The binder covers a stretch of β-sheet on the tail terminator from Alphaproteobacteria, along with the loops at its edges. Hydrophobic and aromatic side chains lie across the strands, and arginines flank them. Binding is assessed here by prediction, so every structure and outcome is computed rather than measured.

Target sequence: MSIVHVRAALESALAAMTPAMASAWENTPYAPVSGTPYQRVYLLTAEPENIEWGPSHTERGYLQVSLAYPLDAGPSAAATRAELIRATFYRGRSFTSGGVTVVVERTPEIASGRIEDDRYVVPVKVRFYAIIRS

Starting binder, a 94-residue minibinder: GESEDEEEEEALMKLFKALKEIFKELVKEGGMPASDVAKELKKELKKHSKKFSPEYAIYLNTLIAILDSFIEEGDDDEEELEDILDNFVEVFMQ

Predicted complex (target, then binder):
Amino acid sequence: MSIVHVRAALESALAAMTPAMASAWENTPYAPVSGTPYQRVYLLTAEPENIEWGPSHTERGYLQVSLAYPLDAGPSAAATRAELIRATFYRGRSFTSGGVTVVVERTPEIASGRIEDDRYVVPVKVRFYAIIRS
Amino acid sequence: GESEDEEEEEALMKLFKALKEIFKELVKEGGMPASDVAKELKKELKKHSKKFSPEYAIYLNTLIAILDSFIEEGDDDEEELEDILDNFVEVFMQ
Repeated sequence: MSIVHVRAALESALAAMTPAMASAWENTPYAPVSGTPYQRVYLLTAEPENIEWGPSHTERGYLQVSLAYPLDAGPSAAATRAELIRATFYRGRSFTSGGVTVVVERTPEIASGRIEDDRYVVPVKVRFYAIIRS
Repeated sequence: GESEDEEEEEALMKLFKALKEIFKELVKEGGMPASDVAKELKKELKKHSKKFSPEYAIYLNTLIAILDSFIEEGDDDEEELEDILDNFVEVFMQ
């Protein structure tokens, strides 16, 4: 399954980053710990009319990493982590899992920080192409 | 079927080799800025993209997208552009 391998390739690379970070994986229970930063991770694909998922090939998508930091501590810690994601998922970087190669399309996009509930949140978007080889 | 796949694979490899030769010619001998070289490489890729089945066209489209990002982000680093080409050939060959 190509989507399983795309997820594995990207999330394994994210999880392997140093320093380690608590992660709220997609559709997985996670209880935020007060004072502890965490990242919320989703894998998103293009609309069906633009990308086909199936046994032939998969073209585009992105991994969204929403960095969630404690409020009232300034923007620098989240920004530093966002830049580390940029350095890890640099334009042209590839990751492979199960015959699927994921290639980062562009420098990860870092959105403006915003307050969501009790957190300072910085969304980071890693756009990719997935290439399936039989 | 598989004979057609082998022909497309060979054609795409020849295209990638041609792109690396174009890079060397324009950068080393011509002194062209890397952003302009990226534009020329993209032109060459676009000439061939409709000739390939979707299975192989994905490689061309992916490299075009990466080159677009290189240009759009204002990058002019010759070594980075060369690395993009070299790394992408490895993606295709693996």

The binder's third helix lies over the target's Val103, Tyr129 and Ile131. The acidic end of that helix, the next loop and the fourth helix gather around target Arg91, while the binder's C-terminal end reaches Arg133. All substitutions are in the binder, and each round is made on and compared with the reference, the best design so far.

## Round 1: position 65

Alanine 65, in the third helix, goes to proline. The alanine rests against target Glu105 and Tyr129. Predicted affinity is far lower, and the complex cannot be placed with confidence. Proline lacks a backbone amide hydrogen and probably distorts the main binding helix.

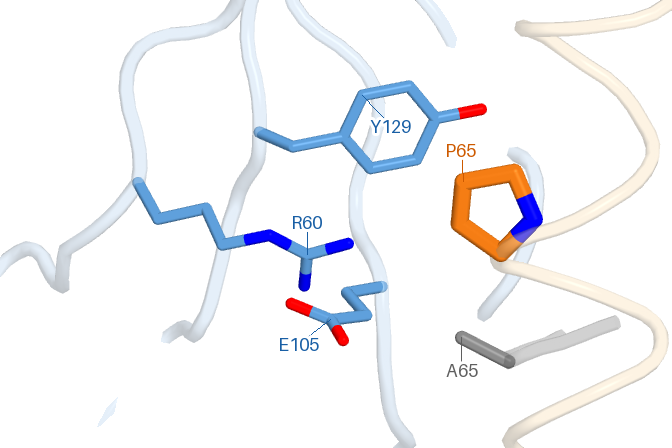
Alanine 65 to proline near target Glu105 and Tyr129, with the old side chain gray, the new one orange and target residues blue. In every panel, a dashed line is a polar contact in that particular model; a bond that most other predictions lack is treated as absent in the text.

## Round 2: position 87

Asparagine 87 to glutamate changes a fourth-helix residue with no consistent target contact. The variant scores far below the reference and has no reliable binding pose. The contacts offer no explanation.

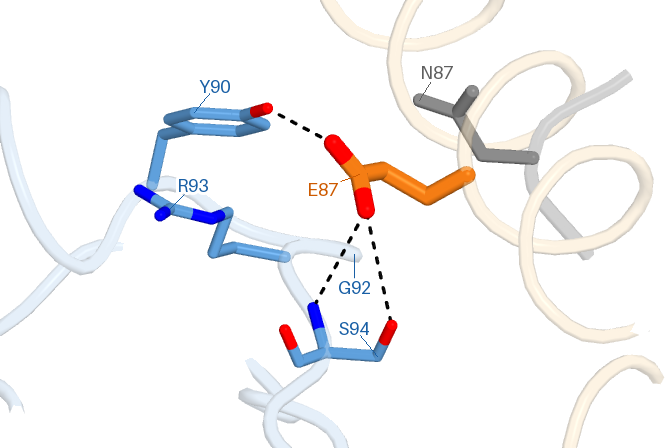
Asparagine 87 to glutamate, with target Tyr90, Gly92, Arg93 and Ser94.

## Round 3: position 62

Threonine 62, which sits in the third helix against target Val103, Tyr129 and Ile131, becomes valine. Predicted affinity is higher, and this design becomes the reference. Valine keeps Tyr129 and Ile131 and, in this model, touches Trp53 rather than Val103. Binder Ile58 also reaches Trp53, while Ser69 leaves target Arg91. Valine has nearly threonine's shape, with a methyl for the hydroxyl, so it probably spares the cost of burying a polar group on a hydrophobic patch.

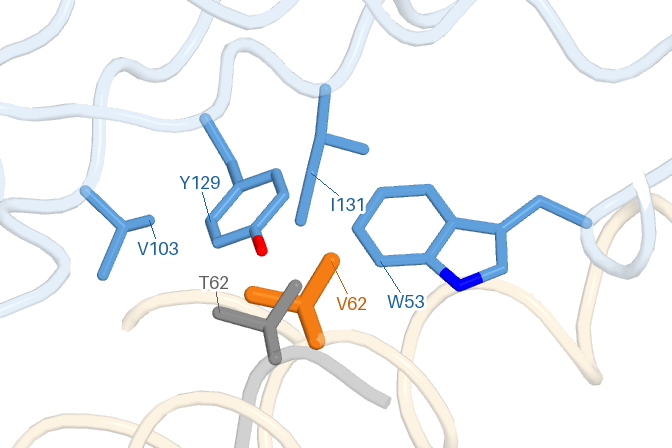
Threonine 62 to valine among target Trp53, Val103, Tyr129 and Ile131.

## Round 4: position 66

A helical turn further on, isoleucine 66 goes to glutamate. The isoleucine lies against target Arg91 and Gly92. The result is far below the reference, with no dependable pose. Although an acid beside an arginine looks attractive, this position seems to need nonpolar packing, and a carboxylate would be costly to bury.

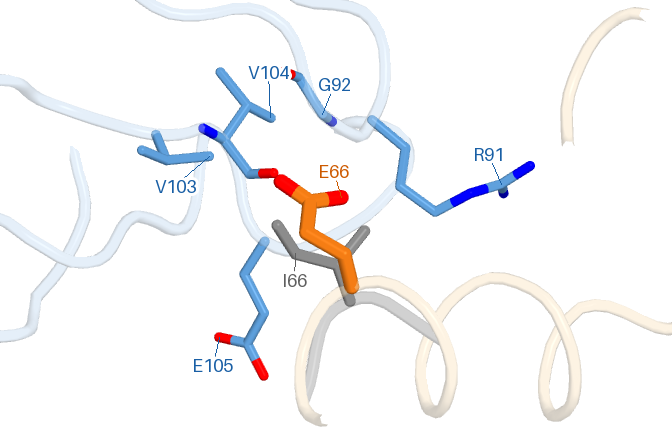
Isoleucine 66 to glutamate, overlaid on the earlier pose, near target Arg91, Gly92 and Val103.

## Round 5: positions 49, 66 and 73

This round combines serine 49 to lysine, isoleucine 66 to valine and glutamate 73 to aspartate. Ser49, in the second helix, is off the interface, and Ile66 touches target Arg91 and Gly92. Glu73 forms a salt bridge with Arg91 and hydrogen-bonds to target Thr107.

Predicted affinity is essentially unchanged, and the reference stays. Lys49 makes no contact, Val66 keeps only Arg91, and Asp73 gives up Thr107 but pairs with both Arg91 and Arg106. The shorter residues preserve their chemical character, which may be why the set is tolerated.

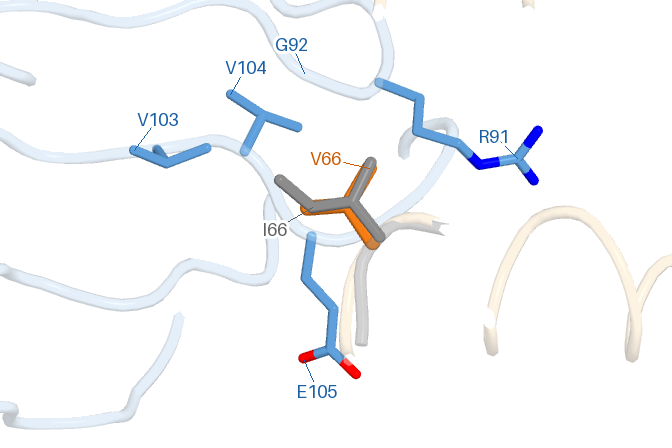
Isoleucine 66 to valine, with target Arg91, Gly92 and Val103.

## Round 6: position 84

Isoleucine 84, a fourth-helix residue that only grazes target Arg91, becomes leucine. This scores far below the reference. Leucine makes no steady target contact, the binder shifts, and its Ile58 and Asn61 come off target Trp53, though Glu55 gains a salt bridge to Arg133. The different branching may alter how the binder's helices pack together.

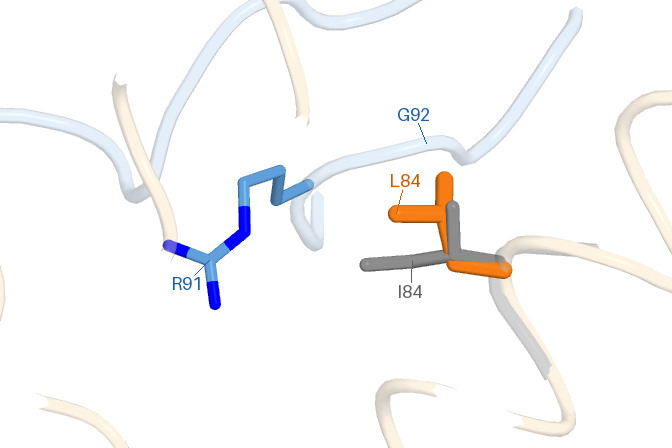
Isoleucine 84 to leucine beside target Arg91 and Gly92.

## Round 7: positions 70, 72 and 87

Phenylalanine 70 goes to leucine, glutamate 72 to arginine and asparagine 87 to histidine. Phe70 leans on target Arg91, Glu72 pairs with Arg106, and Asn87 now brushes Tyr90 and Gly92. Predicted affinity falls far below the reference, and no convincing complex emerges. Putting a positive charge opposite Arg106 is a likely cause, but it is not tested separately.

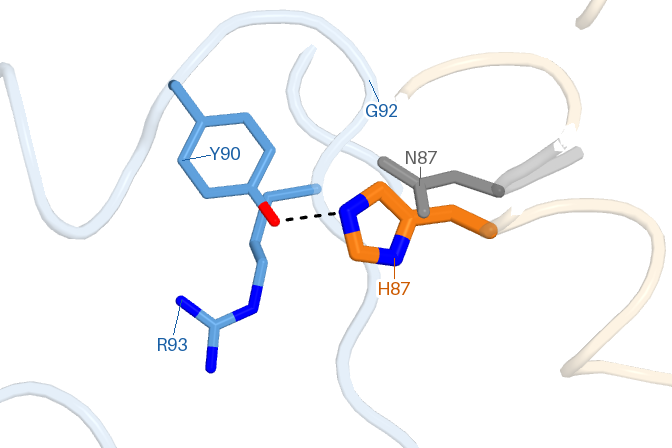
Asparagine 87 to histidine near target Tyr90, Gly92 and Arg93.

## Round 8: positions 62, 70 and 87

The substitutions are valine 62 to phenylalanine, phenylalanine 70 to isoleucine and asparagine 87 to isoleucine. Val62 sits on target Trp53, Tyr129 and Ile131, Phe70 on Arg91, and Asn87 lightly on Tyr90 and Gly92. The variant scores far below the reference, its pose uncertain. A ring at 62 may be too large for the site, though either other change could contribute.

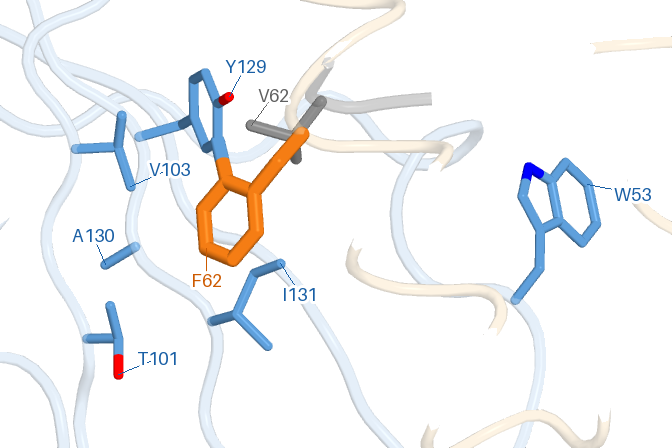
Valine 62 to phenylalanine among target Trp53, Val103, Tyr129 and Ile131.

## Round 9: positions 56, 60 and 87

Tyrosine 56 becomes phenylalanine, leucine 60 becomes isoleucine and asparagine 87 becomes glutamate. The first two are third-helix residues without steady target contacts, and Asn87 skims target Tyr90 and Gly92. The design scores above the reference and replaces it, carrying all three substitutions forward.

Glu87 hydrogen-bonds to Tyr90 and lies against it, and binder Ser69 returns to target Arg91. Phe56 and Ile60 stay off the target. Glutamate's longer reach may help, but the same substitution alone fared very poorly in round 2. Any benefit would seem to depend on Val62 or on the changes at 56 and 60.

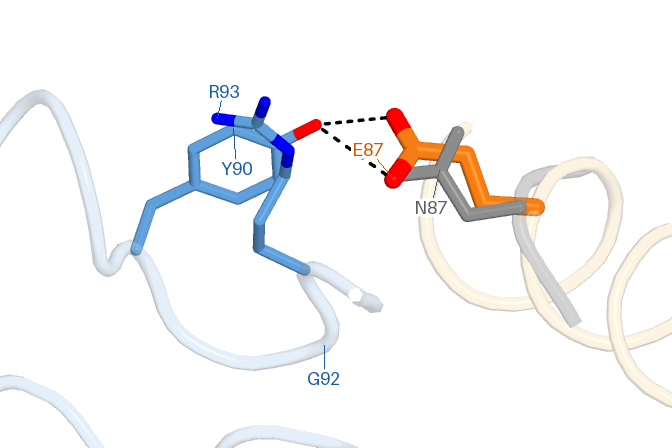
Asparagine 87 to glutamate beside target Tyr90, Gly92 and Arg93.

## Round 10: positions 21, 55 and 73

Here glutamate 21 goes to arginine, glutamate 55 to aspartate and glutamate 73 to aspartate. Glu21, in the first helix, is off the interface, Glu55 touches target His57, and Glu73 engages Arg91 and Thr107. Predicted affinity is lower. Arg21 makes no contact, Asp55 moves to target Pro55, and Asp73 again trades Thr107 for Arg106. Binder Ile58 loses target Trp53. Since Asp73 was tolerated in round 5, it may not be the main cause.

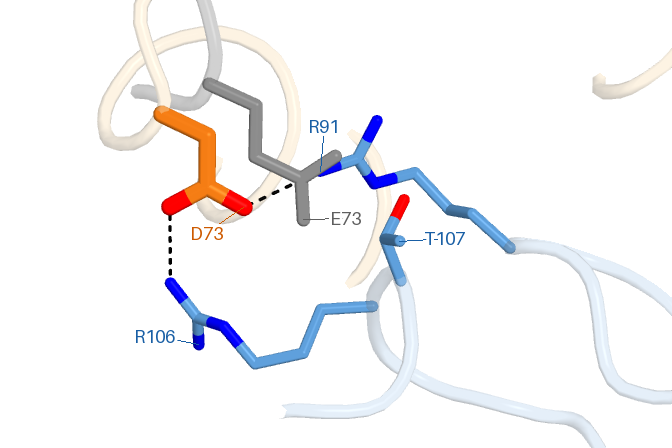
Glutamate 73 to aspartate, with target Arg91, Arg106 and Thr107.

## Round 11: positions 54, 55 and 76

Proline 54 to histidine and glutamate 55 to aspartate alter the start of the third helix, and aspartate 76 to glutamate alters the loop after it. Pro54 grazes target Trp53, Glu55 touches His57, and Asp76 has no steady partner. The combination scores far below the reference.

His54 meets target Glu52 and hydrogen-bonds to the backbone of Ser56, which Asp55 also touches. Glu76 makes no contact. Binder Ile58 and Asn61 lose Trp53, so the new polar contacts may come at the expense of better packing.

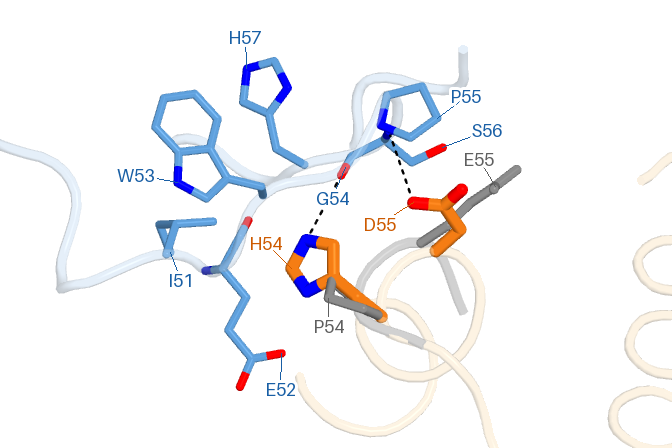
Proline 54 to histidine and glutamate 55 to aspartate, along target Glu52, Trp53, Ser56 and His57.

## Round 12: position 27

Valine 27, in the first helix and clear of the target, becomes leucine. Predicted affinity is far lower. Leucine is also clear of the target, and binder Gln94 loses its hydrogen bond to target Thr101 while small contacts form elsewhere. These changes hardly explain so large a drop, which may arise within the binder's own fold.

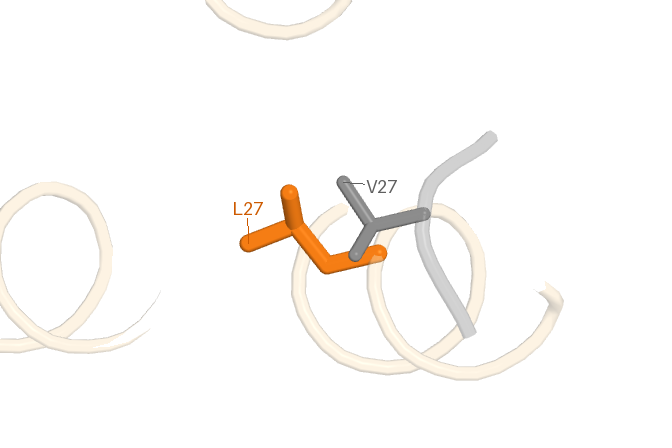
Valine 27 to leucine, with no target residue close enough to draw.

## Round 13: position 75

Aspartate 75 to serine changes a loop residue that forms a salt bridge with target Arg91. The variant lands far below the reference. Serine scarcely reaches the arginine, and at the helix's other end binder Glu55 loses target His57 while Ile58 and Asn61 lose Trp53. The charge pair probably helps seat the whole helix.

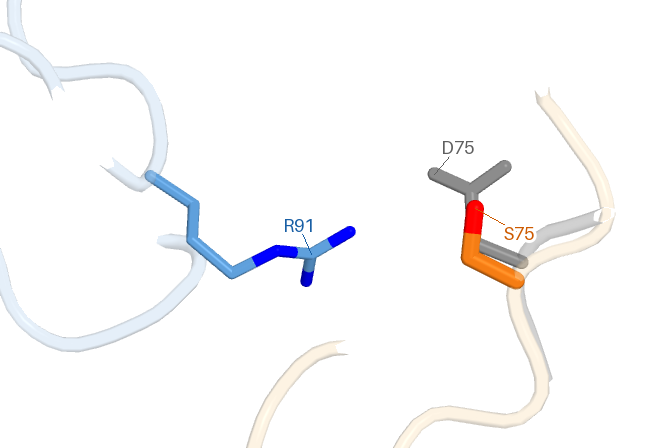
Aspartate 75 to serine opposite target Arg91.

## Round 14: positions 55, 58 and 87

Glutamate 55 goes to lysine, isoleucine 58 to leucine and glutamate 87 to phenylalanine. Glu55 touches target His57, Ile58 fits against Trp53, Thr58 and Ile131, and Glu87 hydrogen-bonds to Tyr90. Predicted affinity is far lower, with no trustworthy pose. A reversed charge, a reshaped hydrophobic contact and a lost hydrogen bond could each contribute.

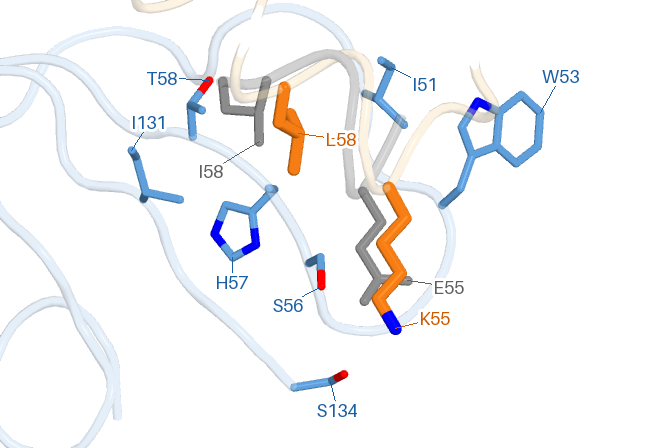
Isoleucine 58 to leucine and glutamate 55 to lysine, near target Trp53, His57, Thr58 and Ile131.

## Round 15: positions 50, 65 and 80

Lysine 50 becomes tyrosine, alanine 65 becomes glutamate and glutamate 80 becomes asparagine. Lys50 is off the interface, Ala65 rests on target Tyr129, and Glu80, in the fourth helix, pairs with Arg91. This design scores far below the reference.

Tyr50 makes no contact, Glu65 hydrogen-bonds to Tyr129, and Asn80 holds Arg91 by neutral hydrogen bonds. Binder Ile58 and Asn61 again leave target Trp53. The added bonds apparently cannot offset the lost salt bridge, or the bulk at 65 may displace the helix.

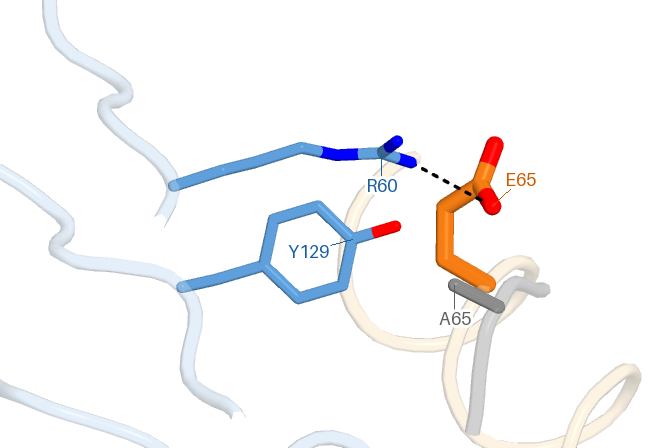
Alanine 65 to glutamate, with target Arg60 and Tyr129.

## Round 16: position 66

Isoleucine 66 to glutamate returns, now on the round 9 design, where the isoleucine still lies against target Arg91 and Gly92. Predicted affinity is again far lower, and the pose is unresolved. The same result in both backgrounds supports a need for nonpolar packing here.

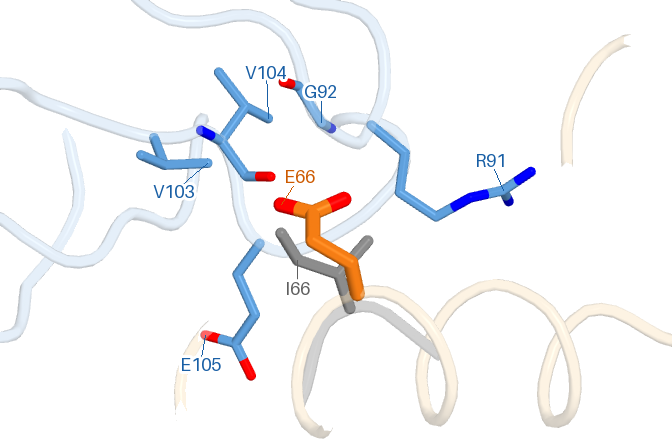
Isoleucine 66 to glutamate, superimposed on the earlier pose, with target Arg91, Gly92 and Val103.

## Round 17: position 54

Proline 54, in light contact with target Trp53, goes to histidine on its own. It scores below the reference. Histidine settles on target His57, which binder Glu55 no longer touches. Proline suits the start of a helix and may hold this end in shape. The drop is smaller than in round 11, suggesting that the other substitutions there added to the loss.

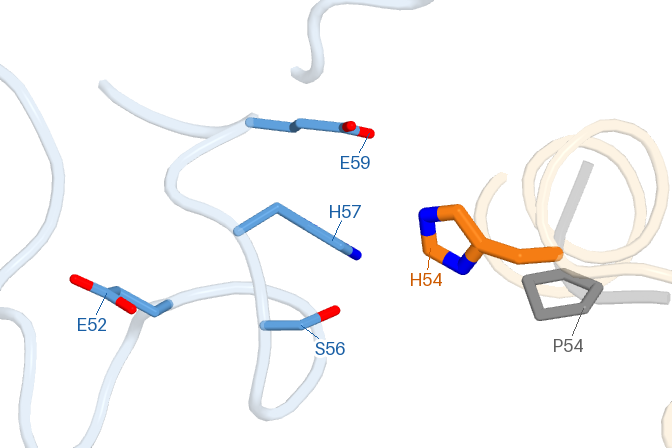
Proline 54 to histidine near target Glu52, Ser56 and His57.

## Round 18: positions 87, 92 and 93

In the fourth helix, glutamate 87 goes to glutamine, phenylalanine 92 to leucine and methionine 93 to phenylalanine. Glu87 hydrogen-bonds to target Tyr90, the backbone of Phe92 bonds to Arg133, and Met93 brushes that arginine. Predicted affinity is far lower.

Gln87 keeps the Tyr90 contacts, but Leu92 only grazes Arg133, Phe93 has no steady contact, and binder Gln94 loses its backbone bond to Arg133. The new side chains may repack the C-terminus and pull its backbone away.

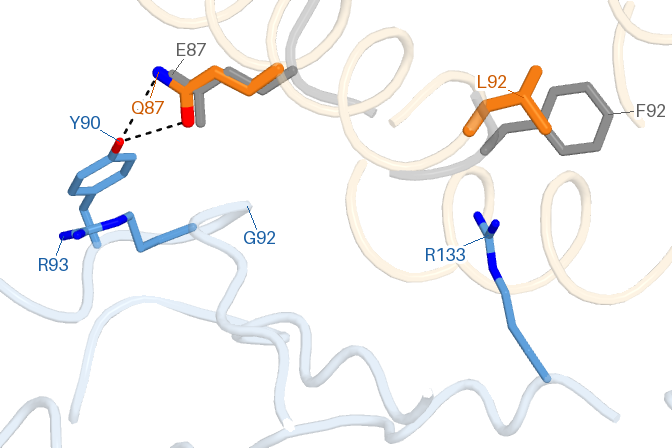
Glutamate 87 to glutamine and phenylalanine 92 to leucine, with target Tyr90 and Arg133.

## Round 19: position 15

Leucine 15, a first-helix residue with no steady target contact, becomes phenylalanine. The variant scores below the reference. The ring does not reach the target either, but binder Gln94 loses its hydrogen bond to target Thr101. Extra bulk may disturb the helix bundle, though the contacts leave the cause open.

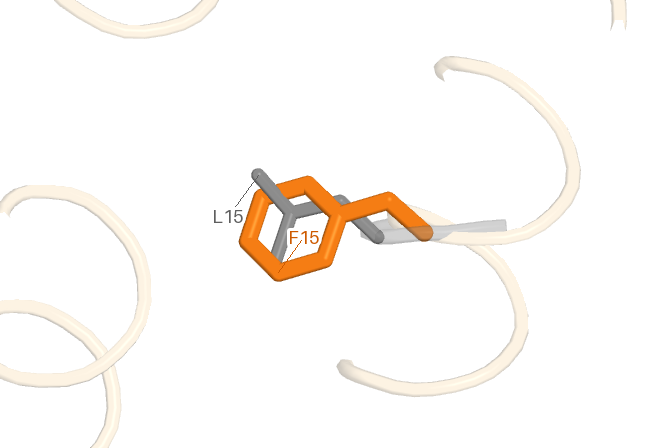
Leucine 15 to phenylalanine, with no target residue within drawing range.

## What the predictions favor

The best design is that of round 9, with Val62, Phe56, Ile60 and Glu87. Its predicted affinity is far higher than the starting binder's, and its interface is modelled with confidence.

Final binder: GESEDEEEEEALMKLFKALKEIFKELVKEGGMPASDVAKELKKELKKHSKKFSPEFAIYINVLIAILDSFIEEGDDDEEELEDILDEFVEVFMQ

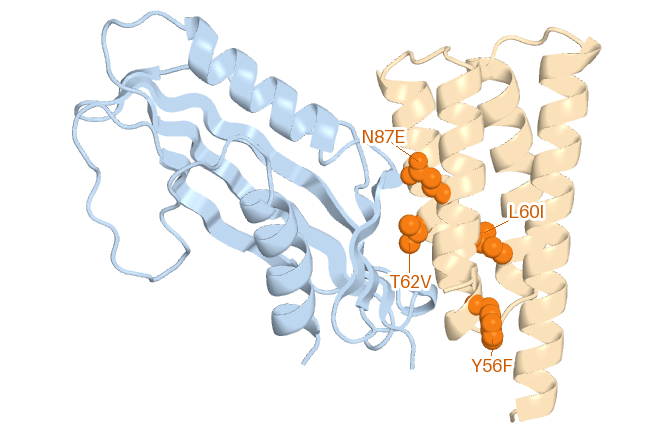
The final complex, with the target pale blue, the binder pale orange and side chains that differ from the start as orange spheres.

The predictions favor an unbroken helix laying compact nonpolar side chains across target Trp53, Val103, Tyr129 and Ile131. Binder Ile58, Val62 and Ala65 do this, and valine at 62 is the only gain traced to a single substitution. Position 66 suits isoleucine, perhaps valine, but not glutamate.

Target Arg91 is best met with binder acids at 73, 75 and 80 and with Phe70 alongside, while Glu72 pairs with target Arg106. Among these acids, the evidence is clearest for Asp75. At the edges, binder Tyr59 and the backbone at 92 and 94 hold target Arg133, Val91 covers Thr101 and Val103, and Glu87 bonds to Tyr90, though its value depends on the surrounding sequence.

The models argue against proline in the middle of the binding helix, histidine in place of Pro54, and removing acids that face the arginines. They also call for care with hydrophobic residues that hardly meet the target, since modest changes at binder positions 15, 27 and 84 each lower predicted affinity.